# Fitting a nanobody to a mixed polar and aromatic surface on VacJ

This site on VacJ from Geobacteraceae mixes acidic side chains, tryptophans and exposed backbone across helices and loops. A binder has to cover the greasy parts while giving the polar groups partners to replace the water they lose. Here is a ranked series of nanobody variants facing that problem. All structures and binding effects are computed, not measured.

Target sequence: MLNRGLVIVSPKEPFRQWLLSLPEPIDVSLEEINEDRSAYLITEFEDDKHRDRVLTKSFKMIFEDQLVNWWTRNEDWPKKRDLPTFKKWFDLQFHSIVEDLVNDDLVDE

Starting nanobody: QLQLVESGGGLVQAGGSMRLSCAASRNIYNVAVGWHRQAPGKQRELVAKITRRYISYADSVKGRFTISRDNTKNTVYLQMNSLKVEDTAVYYCAAEDVFEDDEYWGQGTQVTVSS

This is the structural model for those sequences.
Amino acid sequence: MLNRGLVIVSPKEPFRQWLLSLPEPIDVSLEEINEDRSAYLITEFEDDKHRDRVLTKSFKMIFEDQLVNWWTRNEDWPKKRDLPTFKKWFDLQFHSIVEDLVNDDLVDE
Amino acid sequence: QLQLVESGGGLVQAGGSMRLSCAASRNIYNVAVGWHRQAPGKQRELVAKITRRYISYADSVKGRFTISRDNTKNTVYLQMNSLKVEDTAVYYCAAEDVFEDDEYWGQGTQVTVSS
């Protein structure tokens, strides 16, 4: 068992509207955006209060990772990227039990 | 500083296929990479663009060209099928870095489609 939690992040309609607003509009459905949701390893947590602190430390990196996956000119990124905005733009599914079924060490490429 | 080197161009008969490669000098995971082309006497045009989650194509190549990337080789490919004489051009690889306001360009590779 890993000493990590996991959050699965699912973009919502505000994210899709941002894609449509780009200088080269990206016109995709929420279904298409969410065909292969991102999962992020985060600090392990024991309860909801601890989970909320972990999210507060991680959400900026998650927000930027979601944006850069689609558009790499940061002048076109939303300027307001605080926690309340993050929660409006994304659904979050947290998991406290994470198992690694592979014998090899994790590598970061 | 990002260096891009195109390869794979040459002469091909109409209806044929060709694959271009764009090798990057460093990791391109968070970099948008595009293929552009410039035919004689014409302006340079974007042909295809790839980020981690999105791919776009010019209307003139949709269904015939496929852009892809191999992050382990820091390489972006352009597979060109059903080639037409009007696809004849110098093809350029270009990249946008997330933290830079600069574009990076390769030197180009000639693609010539004969009838």

Numbering is sequential along each chain and follows no antibody scheme. Each round edits the reference, meaning the best design so far.

## CDR3 and CDR2 along the target's Val68 to Trp77 stretch

For the Val98Trp variant, binding to the target is predicted to deteriorate sharply. The binder's Val98, in CDR3, rests against target Val68, Thr72 and Trp77, and its backbone hydrogen-bonds to Asn74. With tryptophan there is no reliable model of the complex, plausibly because an indole is too large for this space.

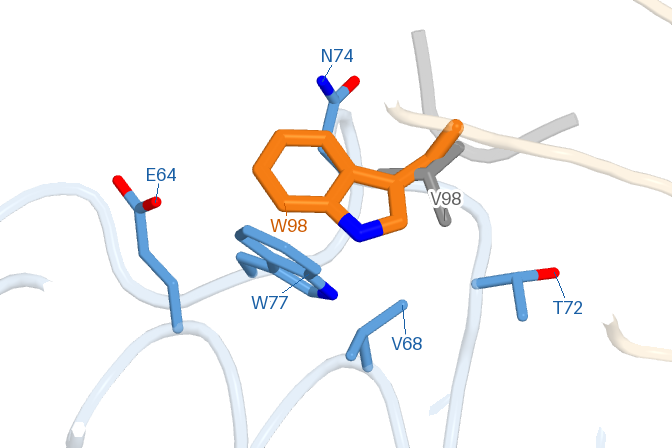
Val98Trp, with the old side chain gray, the new one orange, and target Val68, Thr72, Asn74 and Trp77 blue. Throughout, dashed lines are the polar contacts of just the one model drawn; the text goes by what most predictions agree on, which may be fewer bonds.

Under Arg53Tyr + Val98Leu, predicted binding is far worse. The binder's Arg53, in CDR2, hydrogen-bonds to target Ser38 and the backbones of Asp36 and Asn69, and lies against Asn69 and Trp70. The variant cannot be placed with confidence, and either the lost arginine or the extra bulk in CDR3 could be responsible.

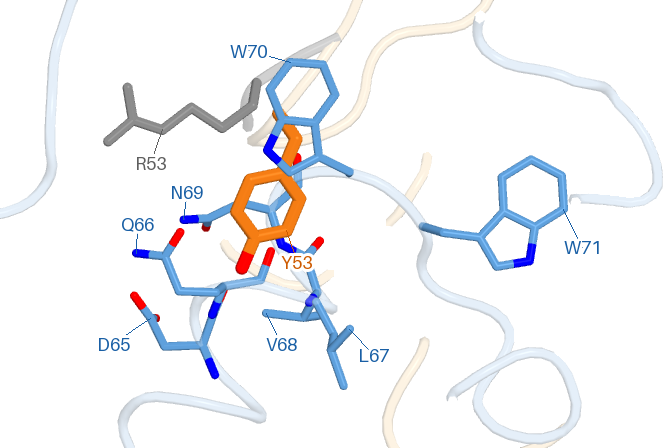
Arg53Tyr laid onto the earlier design's pose, near target Asn69 and Trp70.

For the binder carrying Arg53Trp alone, computed association is strongly disfavored relative to the reference. No dependable binding mode emerges. A rigid, neutral ring probably cannot reproduce the reach and charge that arginine offers near target Asp36.

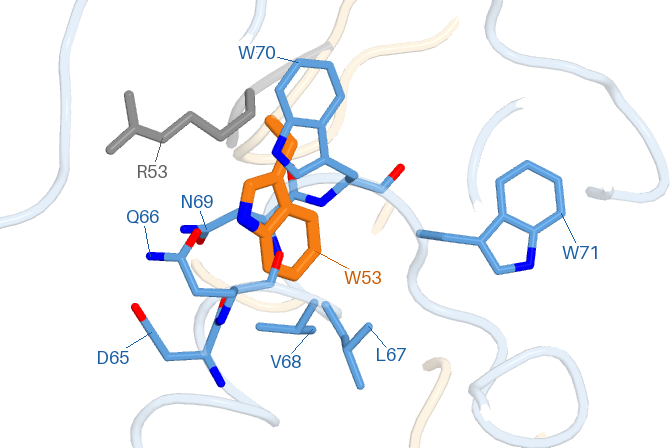
Arg53Trp superposed on the earlier pose, with target Asn69, Trp70 and Trp71.

## CDR2 and CDR1 around the target's Asn69 to Thr72

With Thr51Ile, binding is expected to deteriorate greatly. The binder's Thr51, in CDR2, hydrogen-bonds to the backbone of target Asn69 and leans on Trp70, whereas the variant has no trustworthy fit. Isoleucine keeps the branching but replaces the hydroxyl with a larger hydrocarbon group, so polarity, size or both may matter.

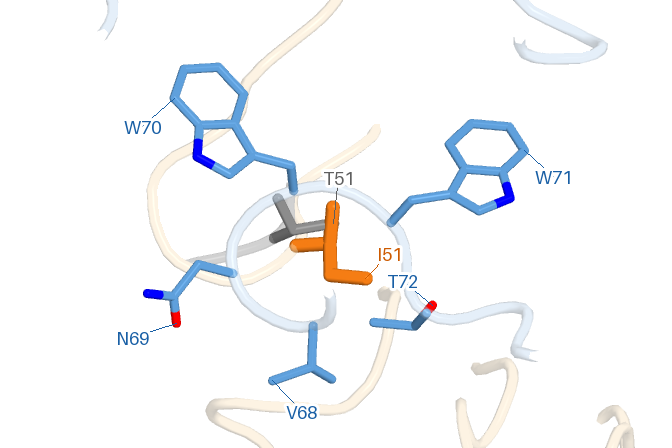
Thr51Ile overlaid on the earlier pose, beside target Asn69 and Trp70.

Under Val31Tyr, modelled binding is much worse. The binder's Val31, in CDR1, has no stable contact with the target, and the variant's placement is uncertain. The contacts don't explain this, though a large ring might disturb the loop itself.

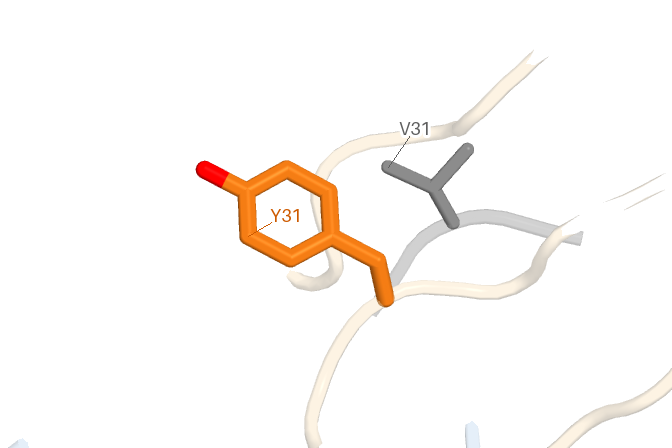
Val31Tyr, with no target residue close enough to be drawn.

For Asn30Phe + Thr51Leu, predicted association is heavily disfavored. The binder's Asn30, in CDR1, only grazes target Val68 and Thr72, while leucine removes the Thr51 hydroxyl near target Asn69. No convincing complex results. That agrees with Thr51Ile, but the phenylalanine may contribute too.

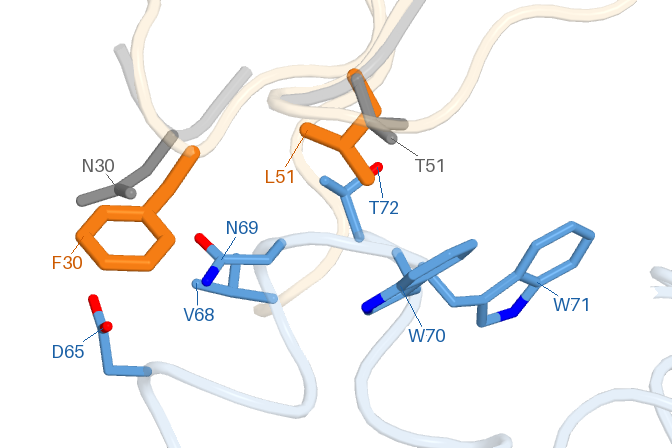
Asn30Phe + Thr51Leu set onto the earlier pose, with target Val68, Asn69, Trp70 and Thr72.

For the Asn27Ser + Arg53Lys variant, binding is predicted to improve. In CDR1, Asn27 brushes target Glu109, and serine makes no lasting contact. The binder's Lys53 gives up the hydrogen bond to target Ser38 but keeps those to the Asp36 and Asn69 backbones, along with the packing on Asn69 and Trp70. A flexible cation seems to suit this spot, although the contacts don't explain the gain and neither edit is tested alone. Both carry forward into the new reference.

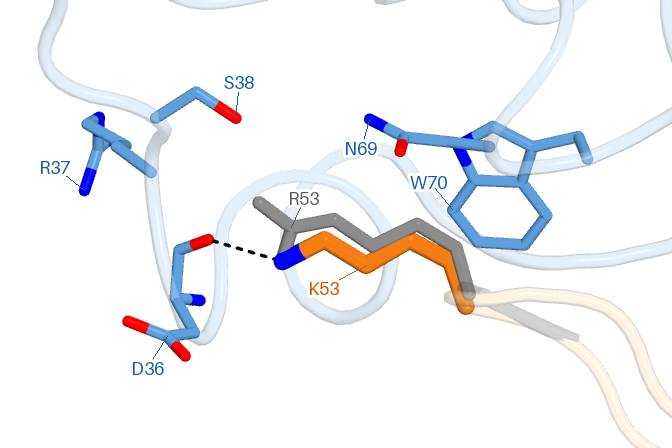
Arg53Lys among target Asp36, Ser38, Asn69 and Trp70.

## CDR3 between the target's Thr72 and Trp77

Under Val98Lys, computed binding is far worse. In the current reference, Val98 sits against target Thr72, Asn74 and Trp77, and the lysine variant finds no credible docking position. It would presumably force a long, charged chain into a tight, partly nonpolar space.

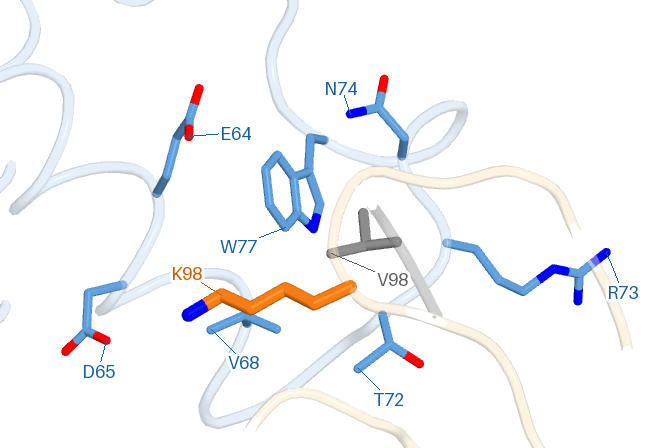
Val98Lys laid over the earlier pose, near target Thr72, Asn74 and Trp77.

For the binder carrying Val98Ala, predicted association is strongly favored over the reference. Alanine still touches target Thr72 and Trp77, adds Val68, and trades packing on Asn74 for a backbone hydrogen bond to it. The binder's neighboring Phe99 also gains contact with target Trp77. The smaller side chain probably lets CDR3 settle closer, which fits the poor results with larger ones. This variant becomes the reference.

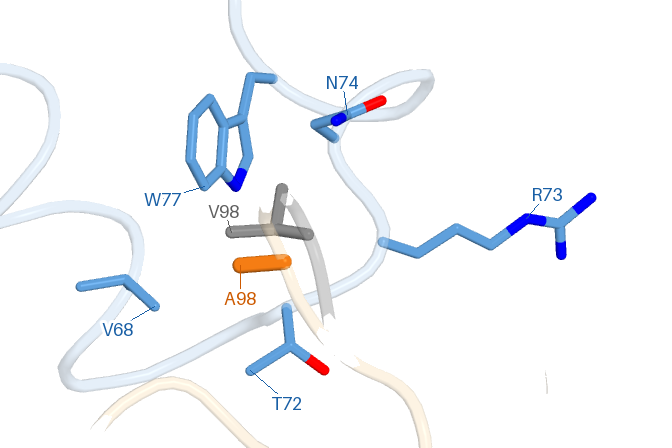
Val98Ala beside target Val68, Thr72, Asn74 and Trp77.

## The CDR2 tip against the target's Asp65, Asn69 and Trp70

With Thr51Glu + Arg52Trp, binding is expected to deteriorate severely. The binder's Arg52 forms a salt bridge with target Asp65 and holds Asn69 through packing and hydrogen bonds, including one between backbones. The pair removes that cation and puts a carboxylate where Thr51 meets the target backbone. Both changes look costly, but the complex cannot be modelled reliably and their effects are not separable.

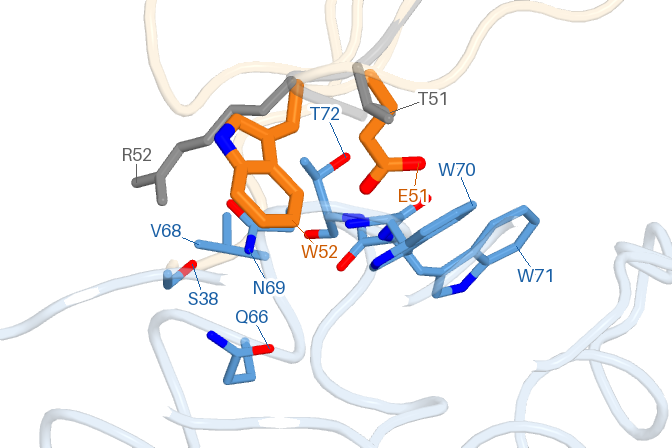
Thr51Glu + Arg52Trp superposed on the earlier pose, with target Val68, Asn69 and Trp70.

Under Arg52Tyr, predicted binding is worse. Tyrosine preserves the backbone pairing and packing with target Asn69, but loses the other hydrogen bond to it and the Asp65 salt bridge. A salt bridge from binder Lys53 to target Asp36 also disappears. Binder Asn30 now touches target Val68, and binder Thr51 bonds to the target's Trp70 backbone, but these apparently don't compensate.

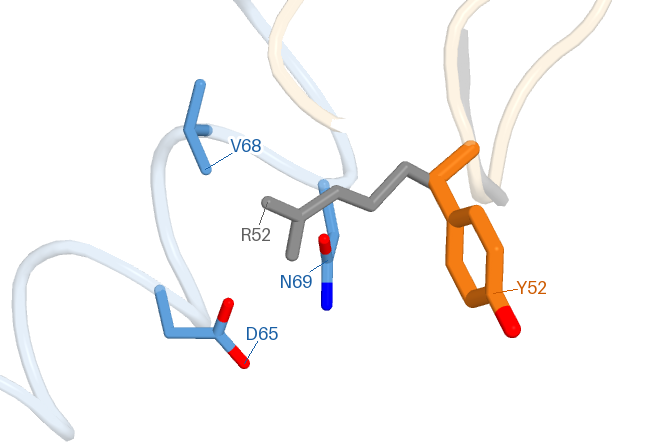
Arg52Tyr facing target Asp65, Val68 and Asn69.

For the binder carrying Tyr54Gly, modelled association is strongly disfavored. The binder's Tyr54 covers target Ile26 and Trp70, and with glycine no well-defined complex is predicted. Losing that nonpolar cover is a likely cause, perhaps together with a looser CDR2.

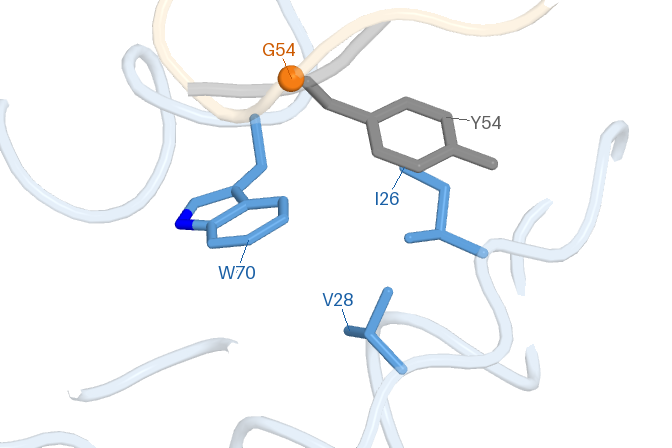
Tyr54Gly overlaid on the earlier pose, near target Ile26, Val28 and Trp70.

For the Arg52His variant, computed binding deteriorates. Like tyrosine, histidine retains the backbone pairing and packing with target Asn69 while losing the additional hydrogen bond and the bridge to Asp65. Binder Lys53 again loses its bridge to target Asp36. Histidine is short and mostly neutral, so these rounds suggest that arginine's length and charge are what count.

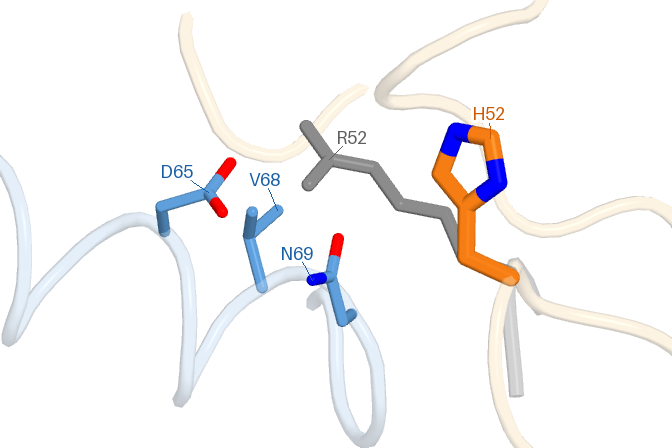
Arg52His next to target Asp65, Val68 and Asn69.

## Charged residues facing the target's Arg73 and Glu24

Under Glu96Ser, predicted binding is essentially unaffected. The binder's Glu96, in CDR3, hydrogen-bonds to target Thr72 and lies against Thr72 and Arg73. Serine loses the packing but keeps the hydrogen bonds, and binder Ala98 gains a backbone pairing with target Thr72. The acid therefore looks dispensable, though the reference keeps Glu96.

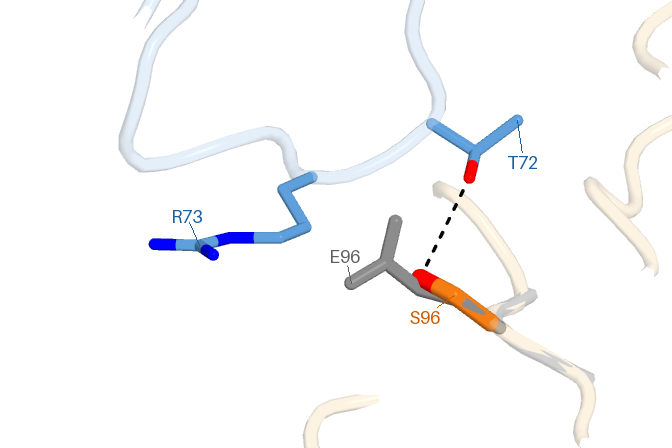
Glu96Ser with target Thr72 and Arg73.

For the binder carrying Lys49Thr, computed association is disfavored relative to the reference. Lys49, at the start of CDR2, forms a salt bridge with target Glu24, whereas threonine has no consistent contact. A bridge appears between binder Glu96 and target Arg73, but it seems not to make up for the loss.

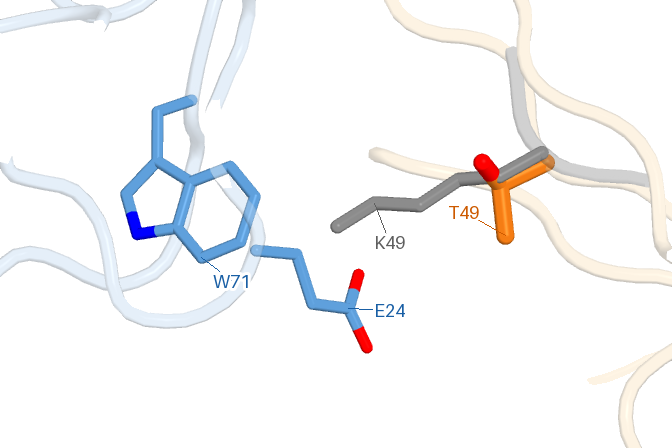
Lys49Thr near target Glu24 and Trp71.

## The loops around the target's Thr72 and Trp70

With Ala32Gly, binding is predicted to improve. The binder's Ala32, in CDR1, presses on target Thr72, while glycine makes a backbone hydrogen bond to it. Elsewhere, binder Thr51 gains a bond to the target's Trp70 backbone, and binder Phe99 reaches target Glu64. Binder Ala98 pairs backbones with target Thr72 while losing contact with Val68. Removing the methyl probably lets the two chains approach more closely. Gly32 joins the reference.

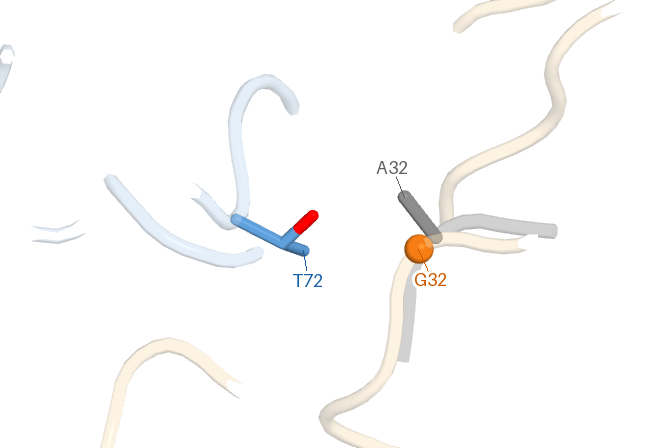
Ala32Gly beside target Thr72.

Under Val31Met + Asp101Asn, modelled binding is about the same. Before and after, binder position 31 only skims target Thr72, and position 101 in CDR3 only skims target Asn74. Both seem peripheral, and flexible methionine may be easier to accommodate than tyrosine at position 31. Neither edit is kept.

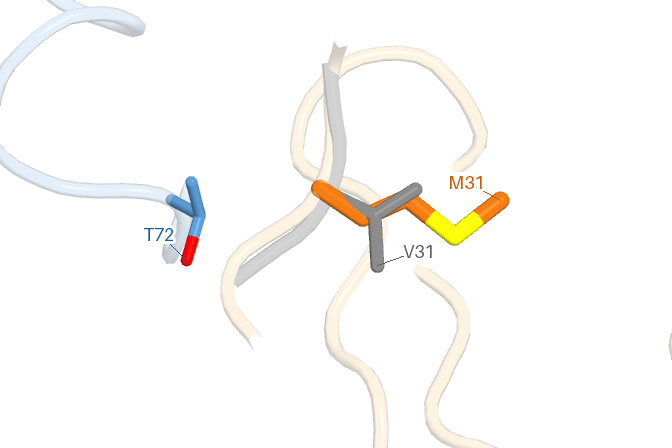
Val31Met near target Thr72.

For the binder carrying Tyr54Glu, predicted association is strongly disfavored. The ring that lies on target Ile26 and Trp70 gives way to a carboxylate, and the binder can no longer be positioned with any certainty. Together with Tyr54Gly, this suggests that the patch needs a sizeable nonpolar partner.

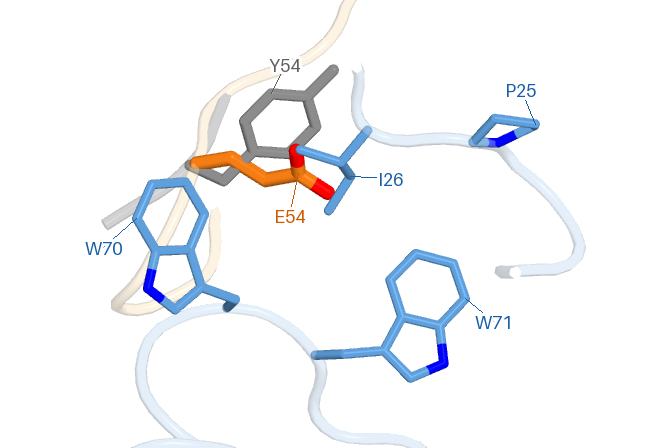
Tyr54Glu laid onto the earlier pose, with target Pro25, Ile26, Trp70 and Trp71.

## The whole interface

The best design of the series carries Asn27Ser + Ala32Gly + Arg53Lys + Val98Ala. Its predicted binding is far better than that of the start, and its interface is modelled with confidence.

Final nanobody: QLQLVESGGGLVQAGGSMRLSCAASRSIYNVGVGWHRQAPGKQRELVAKITRKYISYADSVKGRFTISRDNTKNTVYLQMNSLKVEDTAVYYCAAEDAFEDDEYWGQGTQVTVSS

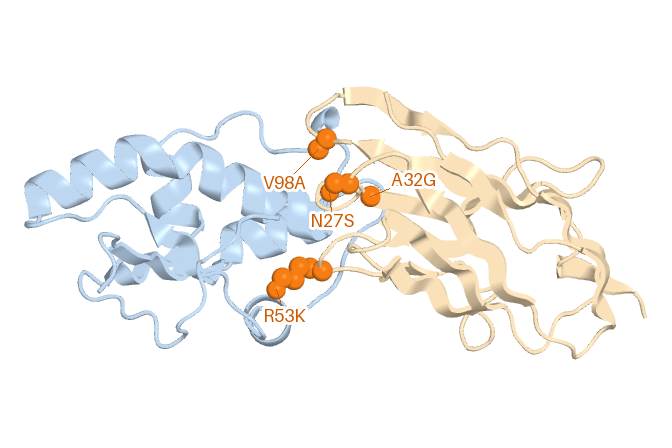
The final complex, with the target pale blue, the binder pale orange, and side chains that differ from the start as orange spheres.

The predictions favor a binder that follows the target's backbone from Asn69 to Thr72 closely, with CDR2 supplying much of the side-chain chemistry. They prefer binder Lys49 opposite target Glu24, a small hydroxyl-bearing Thr51 against the target backbone, and Arg52 reaching target Asp65 and Asn69. Binder position 53 does best with a flexible cation near target Asp36, and position 54 with an aromatic ring over target Ile26 and Trp70.

Around target Thr72 they favor small residues, glycine at binder position 32 and alanine at 98, with binder Phe99 lying across target Glu64, Val68 and Trp77. Binder positions 96 and 101 appear more forgiving, on limited evidence. The changes to avoid in the binder, according to these predictions, are long or bulky side chains at 98, rings at 52 or 53, a larger hydrophobe at 51, tyrosine at 31, and loss of either the charge at 49 or the ring at 54.